# Recognition of a rhodanese-like domain by a nanobody

A site that mixes hydrocarbon with charges and amides sets a binder two tasks: covering the nonpolar surface, and compensating any polar groups it strips of water. Such a site lay on the rhodanese-like domain-containing protein of Ilyomonas limi, where helical, strand and loop residues met.

Target sequence: MRPAITKQEVQLLQQTNASVKMVDIRAIEEYEKQHIPRVMNIPAEHLNDNLIVFDREDIIVCICTHGKERSQQAAELLYHQGFKNTFYLLGGTAGWLNQETPLAKASTDISLLHLEAAMNNREN

Starting nanobody: QVQLVESGGGLVQAGGSLRLSCAASGRTSSLYSMGWFRQAQGKEREFVATIRLSSGSTYYTNSVKGRFTISRDDATNTVYLQMNSLKPEDTAIYYCAAGRSSNGVYGHFAKYLDYWGQGTQVTVSS

Structure prediction before any mutation:
Amino acid sequence: MRPAITKQEVQLLQQTNASVKMVDIRAIEEYEKQHIPRVMNIPAEHLNDNLIVFDREDIIVCICTHGKERSQQAAELLYHQGFKNTFYLLGGTAGWLNQETPLAKASTDISLLHLEAAMNNREN
Amino acid sequence: QVQLVESGGGLVQAGGSLRLSCAASGRTSSLYSMGWFRQAQGKEREFVATIRLSSGSTYYTNSVKGRFTISRDDATNTVYLQMNSLKPEDTAIYYCAAGRSSNGVYGHFAKYLDYWGQGTQVTVSS
């Protein structure tokens, strides 16, 4: 199963020379209602037909509304197509846009697990 | 089992240079990446640079880009961090880290790195 990535982790990668491709895999109607700024839309059923937009070294972040099964499955599809740096966005579009407030809310279970694992790896 | 040994830290004046080394020993054929993290006093550990061992591709945090260069010597399983134009903000403990995951995870995240050195202090005075 492909791992989740948090907004903070994506922003950290954007502070490097890594190639980060964020893709909203929702239907165009959901995307047009509300989406993360400057994120491309490729509905999940069209991912296999649009692989040309990705390079093998891209860090690809699959996004749905809440970062659940649909984005996980999209990340798995891309991984099996040879894009080894695929993730799904924890909390999805909703989580990303809510974290732009001055006071961030508690993360989901997956986000907490990632934070705890990172902290415990080095005891620092 | 992989062991990482850092060397090359020390005290240097702003504008100066240092070269850090990280020698890997043990079952190094399983490593996919090697890189450097740093931790300043009172701050969280942060990514500095990584090299993907299969391709030689290098990645840097923006604050060191153009000043720091990561490189490798495959014959000795050693990775270097050449640090030029050092600033007081670069003062930190520098850790070498290496990962076994071939899942296409870059060495940007501590949680994917299986092996860590003990750290070497770099201090940049004004």

Numbering is sequential along each chain, not by an antibody scheme. All structures, gains, losses and ties were computed, not measured. Each variant was built from and compared with the parent, the best design up to that point.

Initially, the binder's CDR2 and adjoining framework met target residues Gln15 to Ala18 and Glu57, while CDR3 reached the target's Glu9, Leu13, Asn85 and Phe87.

## His108Phe

The His108Phe variant was predicted to be the stronger binder and became the parent. In CDR3, histidine had rested against the target's Leu13; phenylalanine also reached Thr16 and Ala18. A wholly nonpolar ring probably suited these methyl-bearing neighbors better.

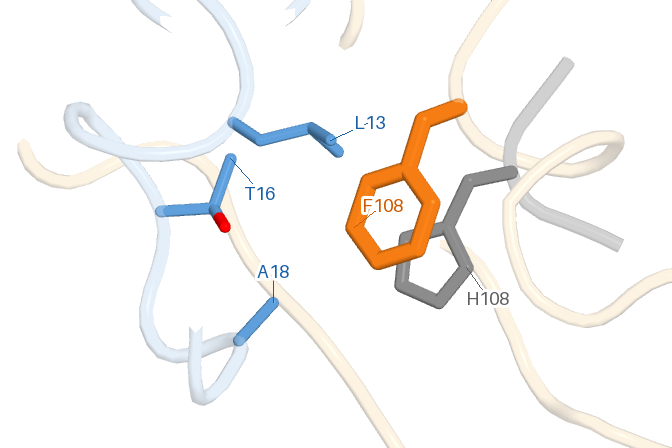
His108Phe beside target Leu13, Thr16 and Ala18, with the old side chain gray, the new one orange and target residues blue. Dashes in these pictures mark polar contacts in a single prediction; the discussion ignores those that don't recur across predictions.

## Gly104Leu

Versus the parent, Gly104Leu probably bound more strongly in the model, and it was carried forward. This CDR3 glycine had offered a backbone hydrogen bond to the target's Asn85, whereas leucine lay against Asn85 and Ile59. The added nonpolar contact apparently outweighed losing that bond and the salt bridge from binder Arg52 to target Glu57.

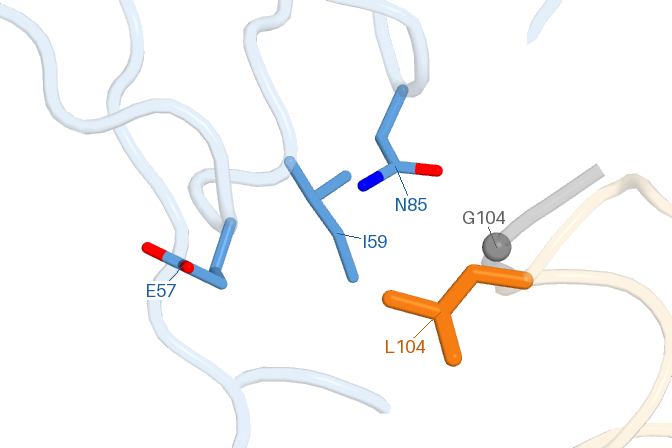
Gly104Leu with target Glu57, Ile59 and Asn85.

## Tyr59Arg

Computationally, Tyr59Arg bound far less favorably than the parent. Arginine kept this CDR2 position's contacts with target Asn17 and Ala18 and added a salt bridge to Glu57. However, the pose shifted, and binder Thr58 lost its backbone hydrogen bond to Asn17. The flat ring may have helped seat the loop.

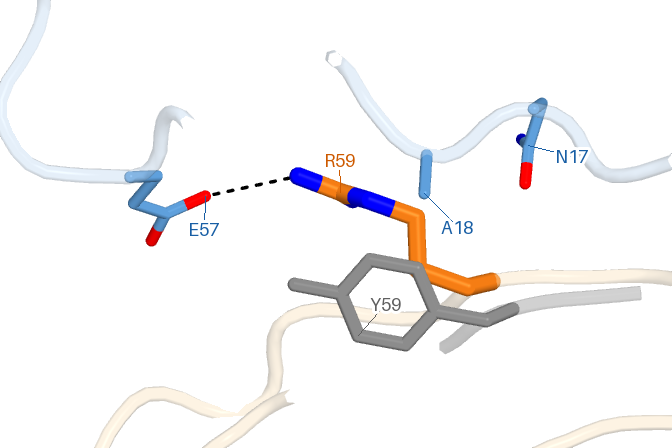
Tyr59Arg with target Asn17, Ala18 and Glu57.

## Phe109Tyr

The predicted outcome of Phe109Tyr was a loss. Both CDR3 rings lay against the target's Glu9, Leu12 and Leu13, and tyrosine added a hydrogen bond to the Glu9 backbone. Desolvating the hydroxyl may have cost more than that bond returned.

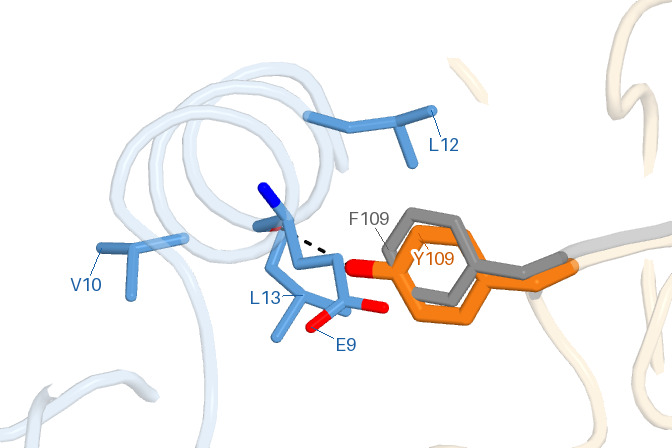
Phe109Tyr with target Glu9, Leu12 and Leu13.

## Val105Asp

The Val105Asp variant was predicted to be neither stronger nor weaker, so the parent stayed. Valine in CDR3 had nestled among target Ile5, Leu13, Ile59 and Phe87; aspartate only grazed Asn85 and Phe87. In a shifted pose, binder Ser55 and Tyr59 gained hydrogen bonds to target Glu57, perhaps compensating.

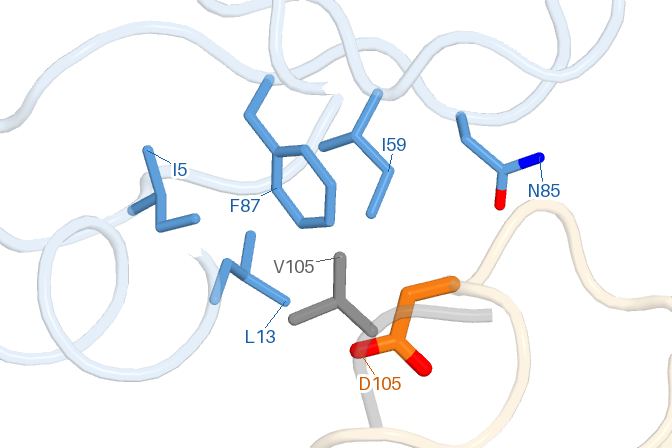
Val105Asp with target Ile5, Leu13, Ile59, Asn85 and Phe87.

## Phe109Lys

Against the parent, Phe109Lys was expected to be much the weaker binder. Lysine retained contact with target Glu9 and Leu12 but left Leu13. It formed a salt bridge with Glu9 while binder Lys111 lost its own, so nonpolar coverage seems to have been surrendered for no net charge pairing.

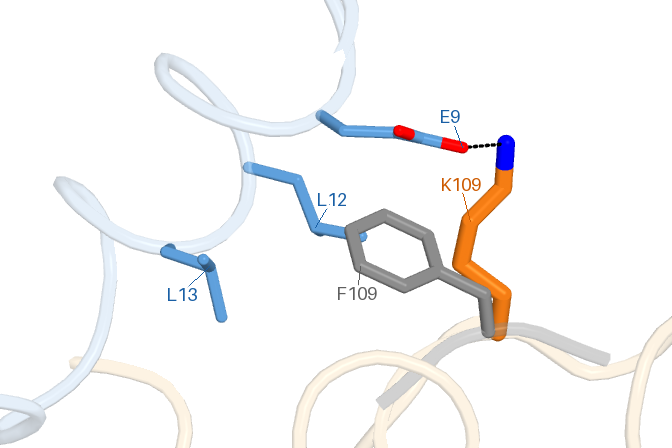
Phe109Lys with target Glu9, Leu12 and Leu13.

## Tyr59Leu + Phe108Thr

In the calculations, the binder carrying Tyr59Leu + Phe108Thr compared very unfavorably with the parent. Leu59 still met target Asn17 and Ala18, but Thr108 reached only Leu13, giving up Thr16 and Ala18. The pose moved and binder Thr58's hydrogen bond disappeared. Either ring's removal could have been responsible.

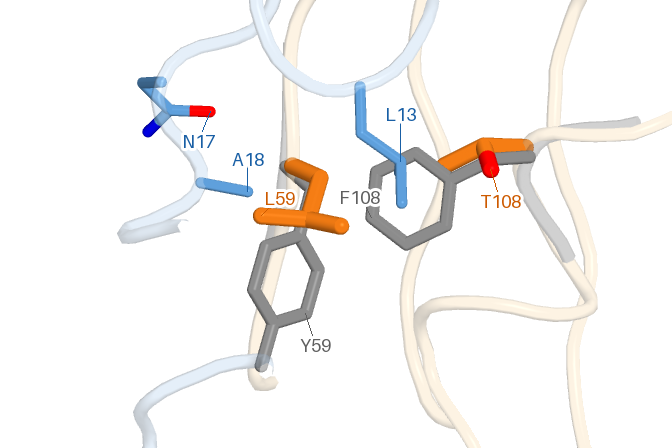
Tyr59Leu + Phe108Thr with target Leu13, Asn17 and Ala18, the old binder laid onto the new pose.

## Tyr112Trp

Tyr112Trp brought essentially no change in predicted engagement and was not kept. The CDR3 tyrosine had hydrogen-bonded to target Glu9, which tryptophan merely brushed. That bond appeared dispensable, at least with another aromatic residue in place.

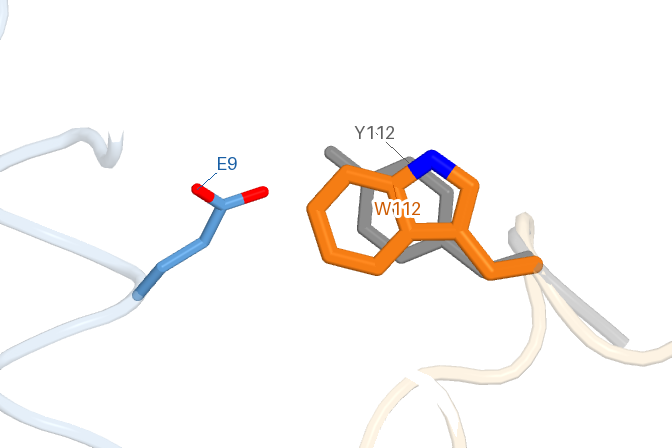
Tyr112Trp with target Glu9.

## Tyr106Asp

The Tyr106Asp variant was modelled as about equal to the parent, which remained. Tyrosine had only skimmed the target's Pro3, and aspartate found no lasting partner, suggesting that this CDR3 position was peripheral.

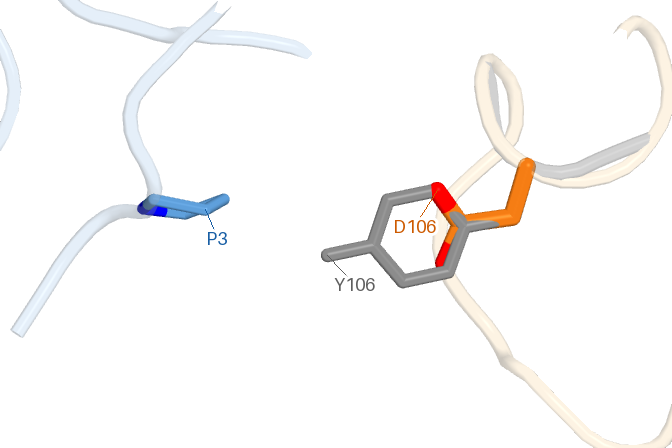
Tyr106Asp with target Pro3.

## Tyr59Ile + Tyr112Ile

Relative to the parent, Tyr59Ile + Tyr112Ile was predicted to bind far more weakly. Ile59 exchanged target Asn17 for Thr16 while keeping Ala18. Ile112 lacked the hydrogen bond to Glu9 and instead met target Leu113 and Glu116. The pose shifted and binder Thr58 again lost its bond, but the edits' effects could not be separated.

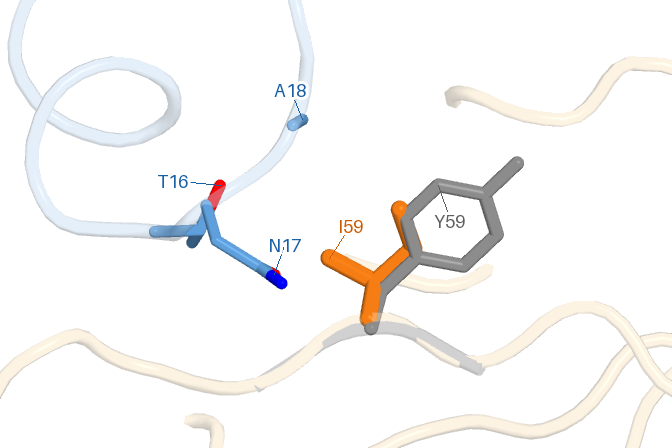
Tyr59Ile + Tyr112Ile, shown at position 59 with target Thr16, Asn17 and Ala18, the old binder laid onto the new pose.

## Tyr59His + Phe109Leu

Computed binding of Tyr59His + Phe109Leu was much less favorable than the parent's. Histidine preserved contact with target Asn17 and Ala18, yet the pose moved and binder Thr58's bond broke. Leu109 touched Glu9 but neither Leu12 nor Leu13. Both smaller side chains may have contributed.

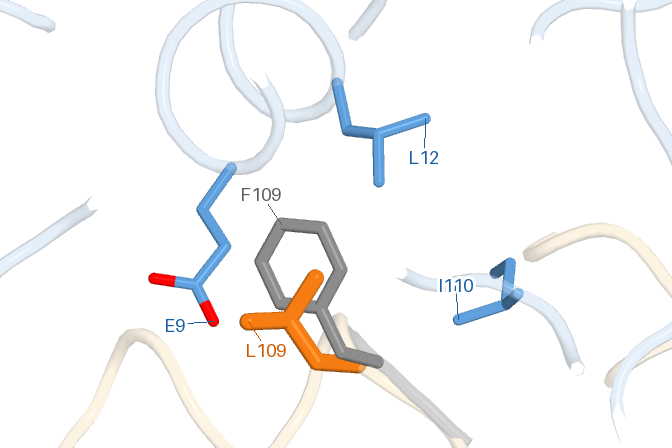
Tyr59His + Phe109Leu, shown at position 109 with target Glu9, Leu12 and Ile110, the old binder laid onto the new pose.

## Ser102Asp

Ser102Asp left predicted engagement about the same and was set aside. The CDR3 serine had no persistent target contact, and aspartate only approached Asn85. Binder Leu104 gained a backbone hydrogen bond to that target residue, without evident benefit.

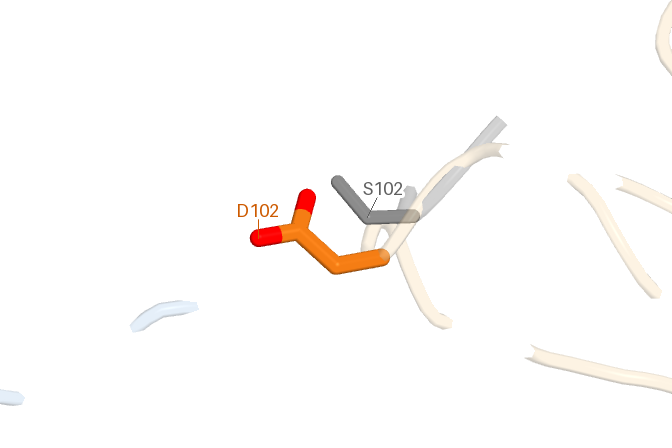
Ser102Asp, with no target residue close enough to be drawn.

## Leu104Pro

The Leu104Pro variant was predicted to be far weaker than the parent. Proline kept target Asn85 and gained Phe87, but no longer reached Ile59. Its short ring, which also constrains the backbone, probably fitted this stretch of CDR3 poorly.

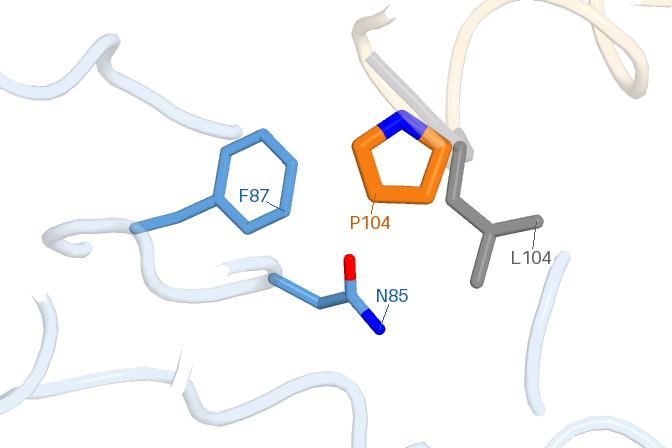
Leu104Pro with target Asn85 and Phe87, the old binder laid onto the new pose.

## Tyr112Pro

Versus the parent, Tyr112Pro was expected to bind much more weakly. It could not be placed reliably on the target, so no contacts could be compared with tyrosine's bond to Glu9. Since tryptophan had been tolerated, distortion of CDR3 was a plausible cause.

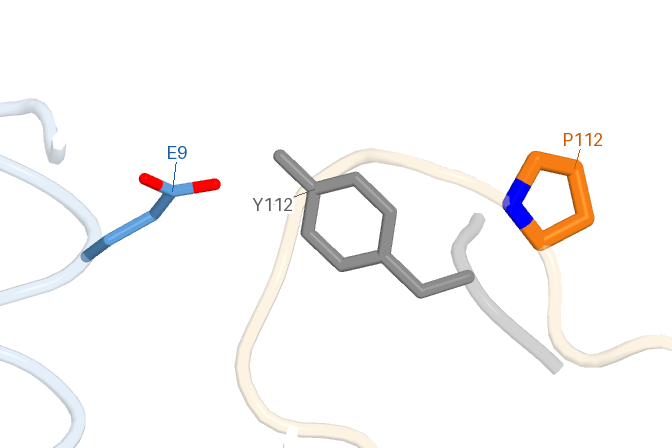
Tyr112Pro with target Glu9, the variant laid onto the parent's pose.

## Arg100Leu + Leu104Tyr

Computationally, Arg100Leu + Leu104Tyr bound more favorably, and it became the parent. Neither residue at CDR3 position 100 held a steady target contact. Tyr104 kept leucine's contacts with target Ile59 and Asn85 and added a hydrogen bond to the Glu57 backbone. Binder Arg52 regained its Glu57 salt bridge, and binder Asn103 bonded to the target's Lys84 backbone. The contacts pointed toward tyrosine, but neither edit was tested alone.

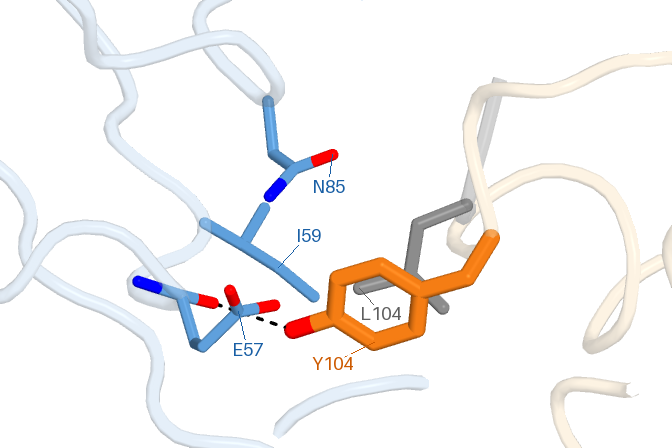
Arg100Leu + Leu104Tyr, shown at position 104 with target Glu57, Ile59 and Asn85.

## Tyr59Leu

The predicted effect of Tyr59Leu alone was a large loss. Leucine still met target Asn17 and Ala18, but binder Thr58 lost its hydrogen bond, Tyr104 left target Ile59, and Phe108 left Ala18. Tyrosine thus seemed to support contacts beyond its own.

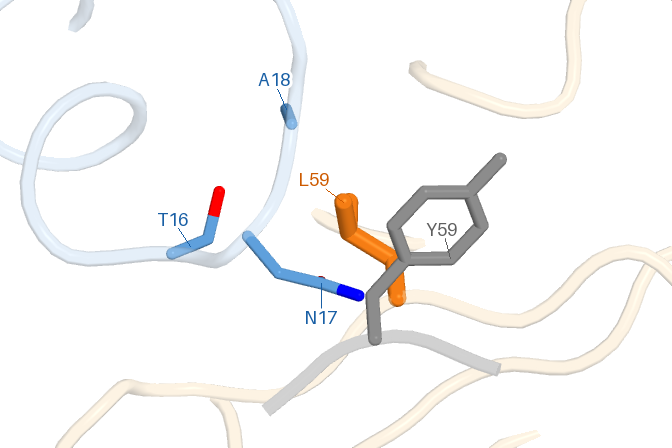
Tyr59Leu with target Thr16, Asn17 and Ala18.

## Asn103Tyr

The Asn103Tyr variant was modelled as the weaker binder. In CDR3, asparagine's hydrogen bond to the target's Lys84 backbone gave way to a hydrogen bond and packing with Arg2, and binder Val105 lost Asn85. Reaching for the target's N-terminus apparently did not repay those losses.

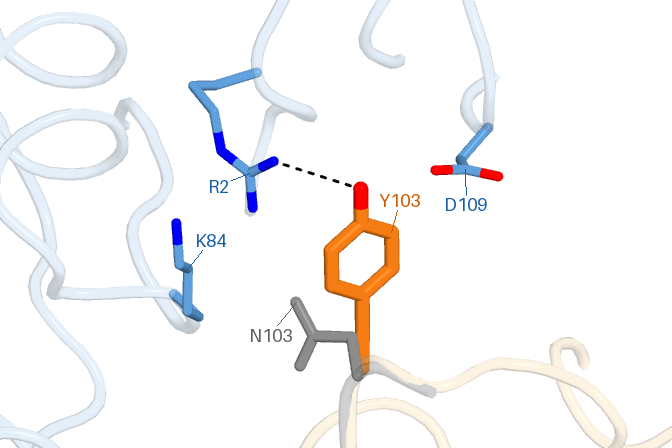
Asn103Tyr with target Arg2, Lys84 and Asp109, the old binder laid onto the new pose.

## What the predictions favored

The best design carried Arg100Leu + Gly104Tyr + His108Phe. It had a confidently modelled interface and was predicted to bind far better than the start.

Final nanobody: QVQLVESGGGLVQAGGSLRLSCAASGRTSSLYSMGWFRQAQGKEREFVATIRLSSGSTYYTNSVKGRFTISRDDATNTVYLQMNSLKPEDTAIYYCAAGLSSNYVYGFFAKYLDYWGQGTQVTVSS

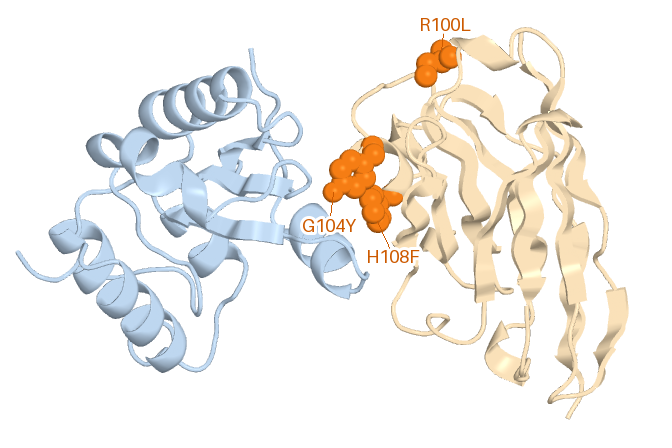
The final complex, with the target pale blue, the binder pale orange and side chains differing from the start as orange spheres.

The predictions favored nonpolar rings at binder positions 108 and 109, over the target's Leu12, Leu13, Thr16 and Ala18. Position 104 preferred a large side chain reaching target Ile59, with tyrosine also bonding to the Glu57 backbone. Position 59 called for tyrosine: every variant replacing it fared far worse and lost the bond from binder Thr58 to target Asn17.

Around these, binder Tyr60 and Asn62 hydrogen-bonded to target Asn17 and Gln15, Arg52 and Lys111 paired with target Glu57 and Glu9, and Asn103 was preferable to tyrosine. Aspartate at 102, 105 or 106 and tryptophan at 112 were tolerated without gain. The predictions argued against proline at 104 or 112, a hydroxyl or positive charge at 109, and trading a well-seated ring for a salt bridge.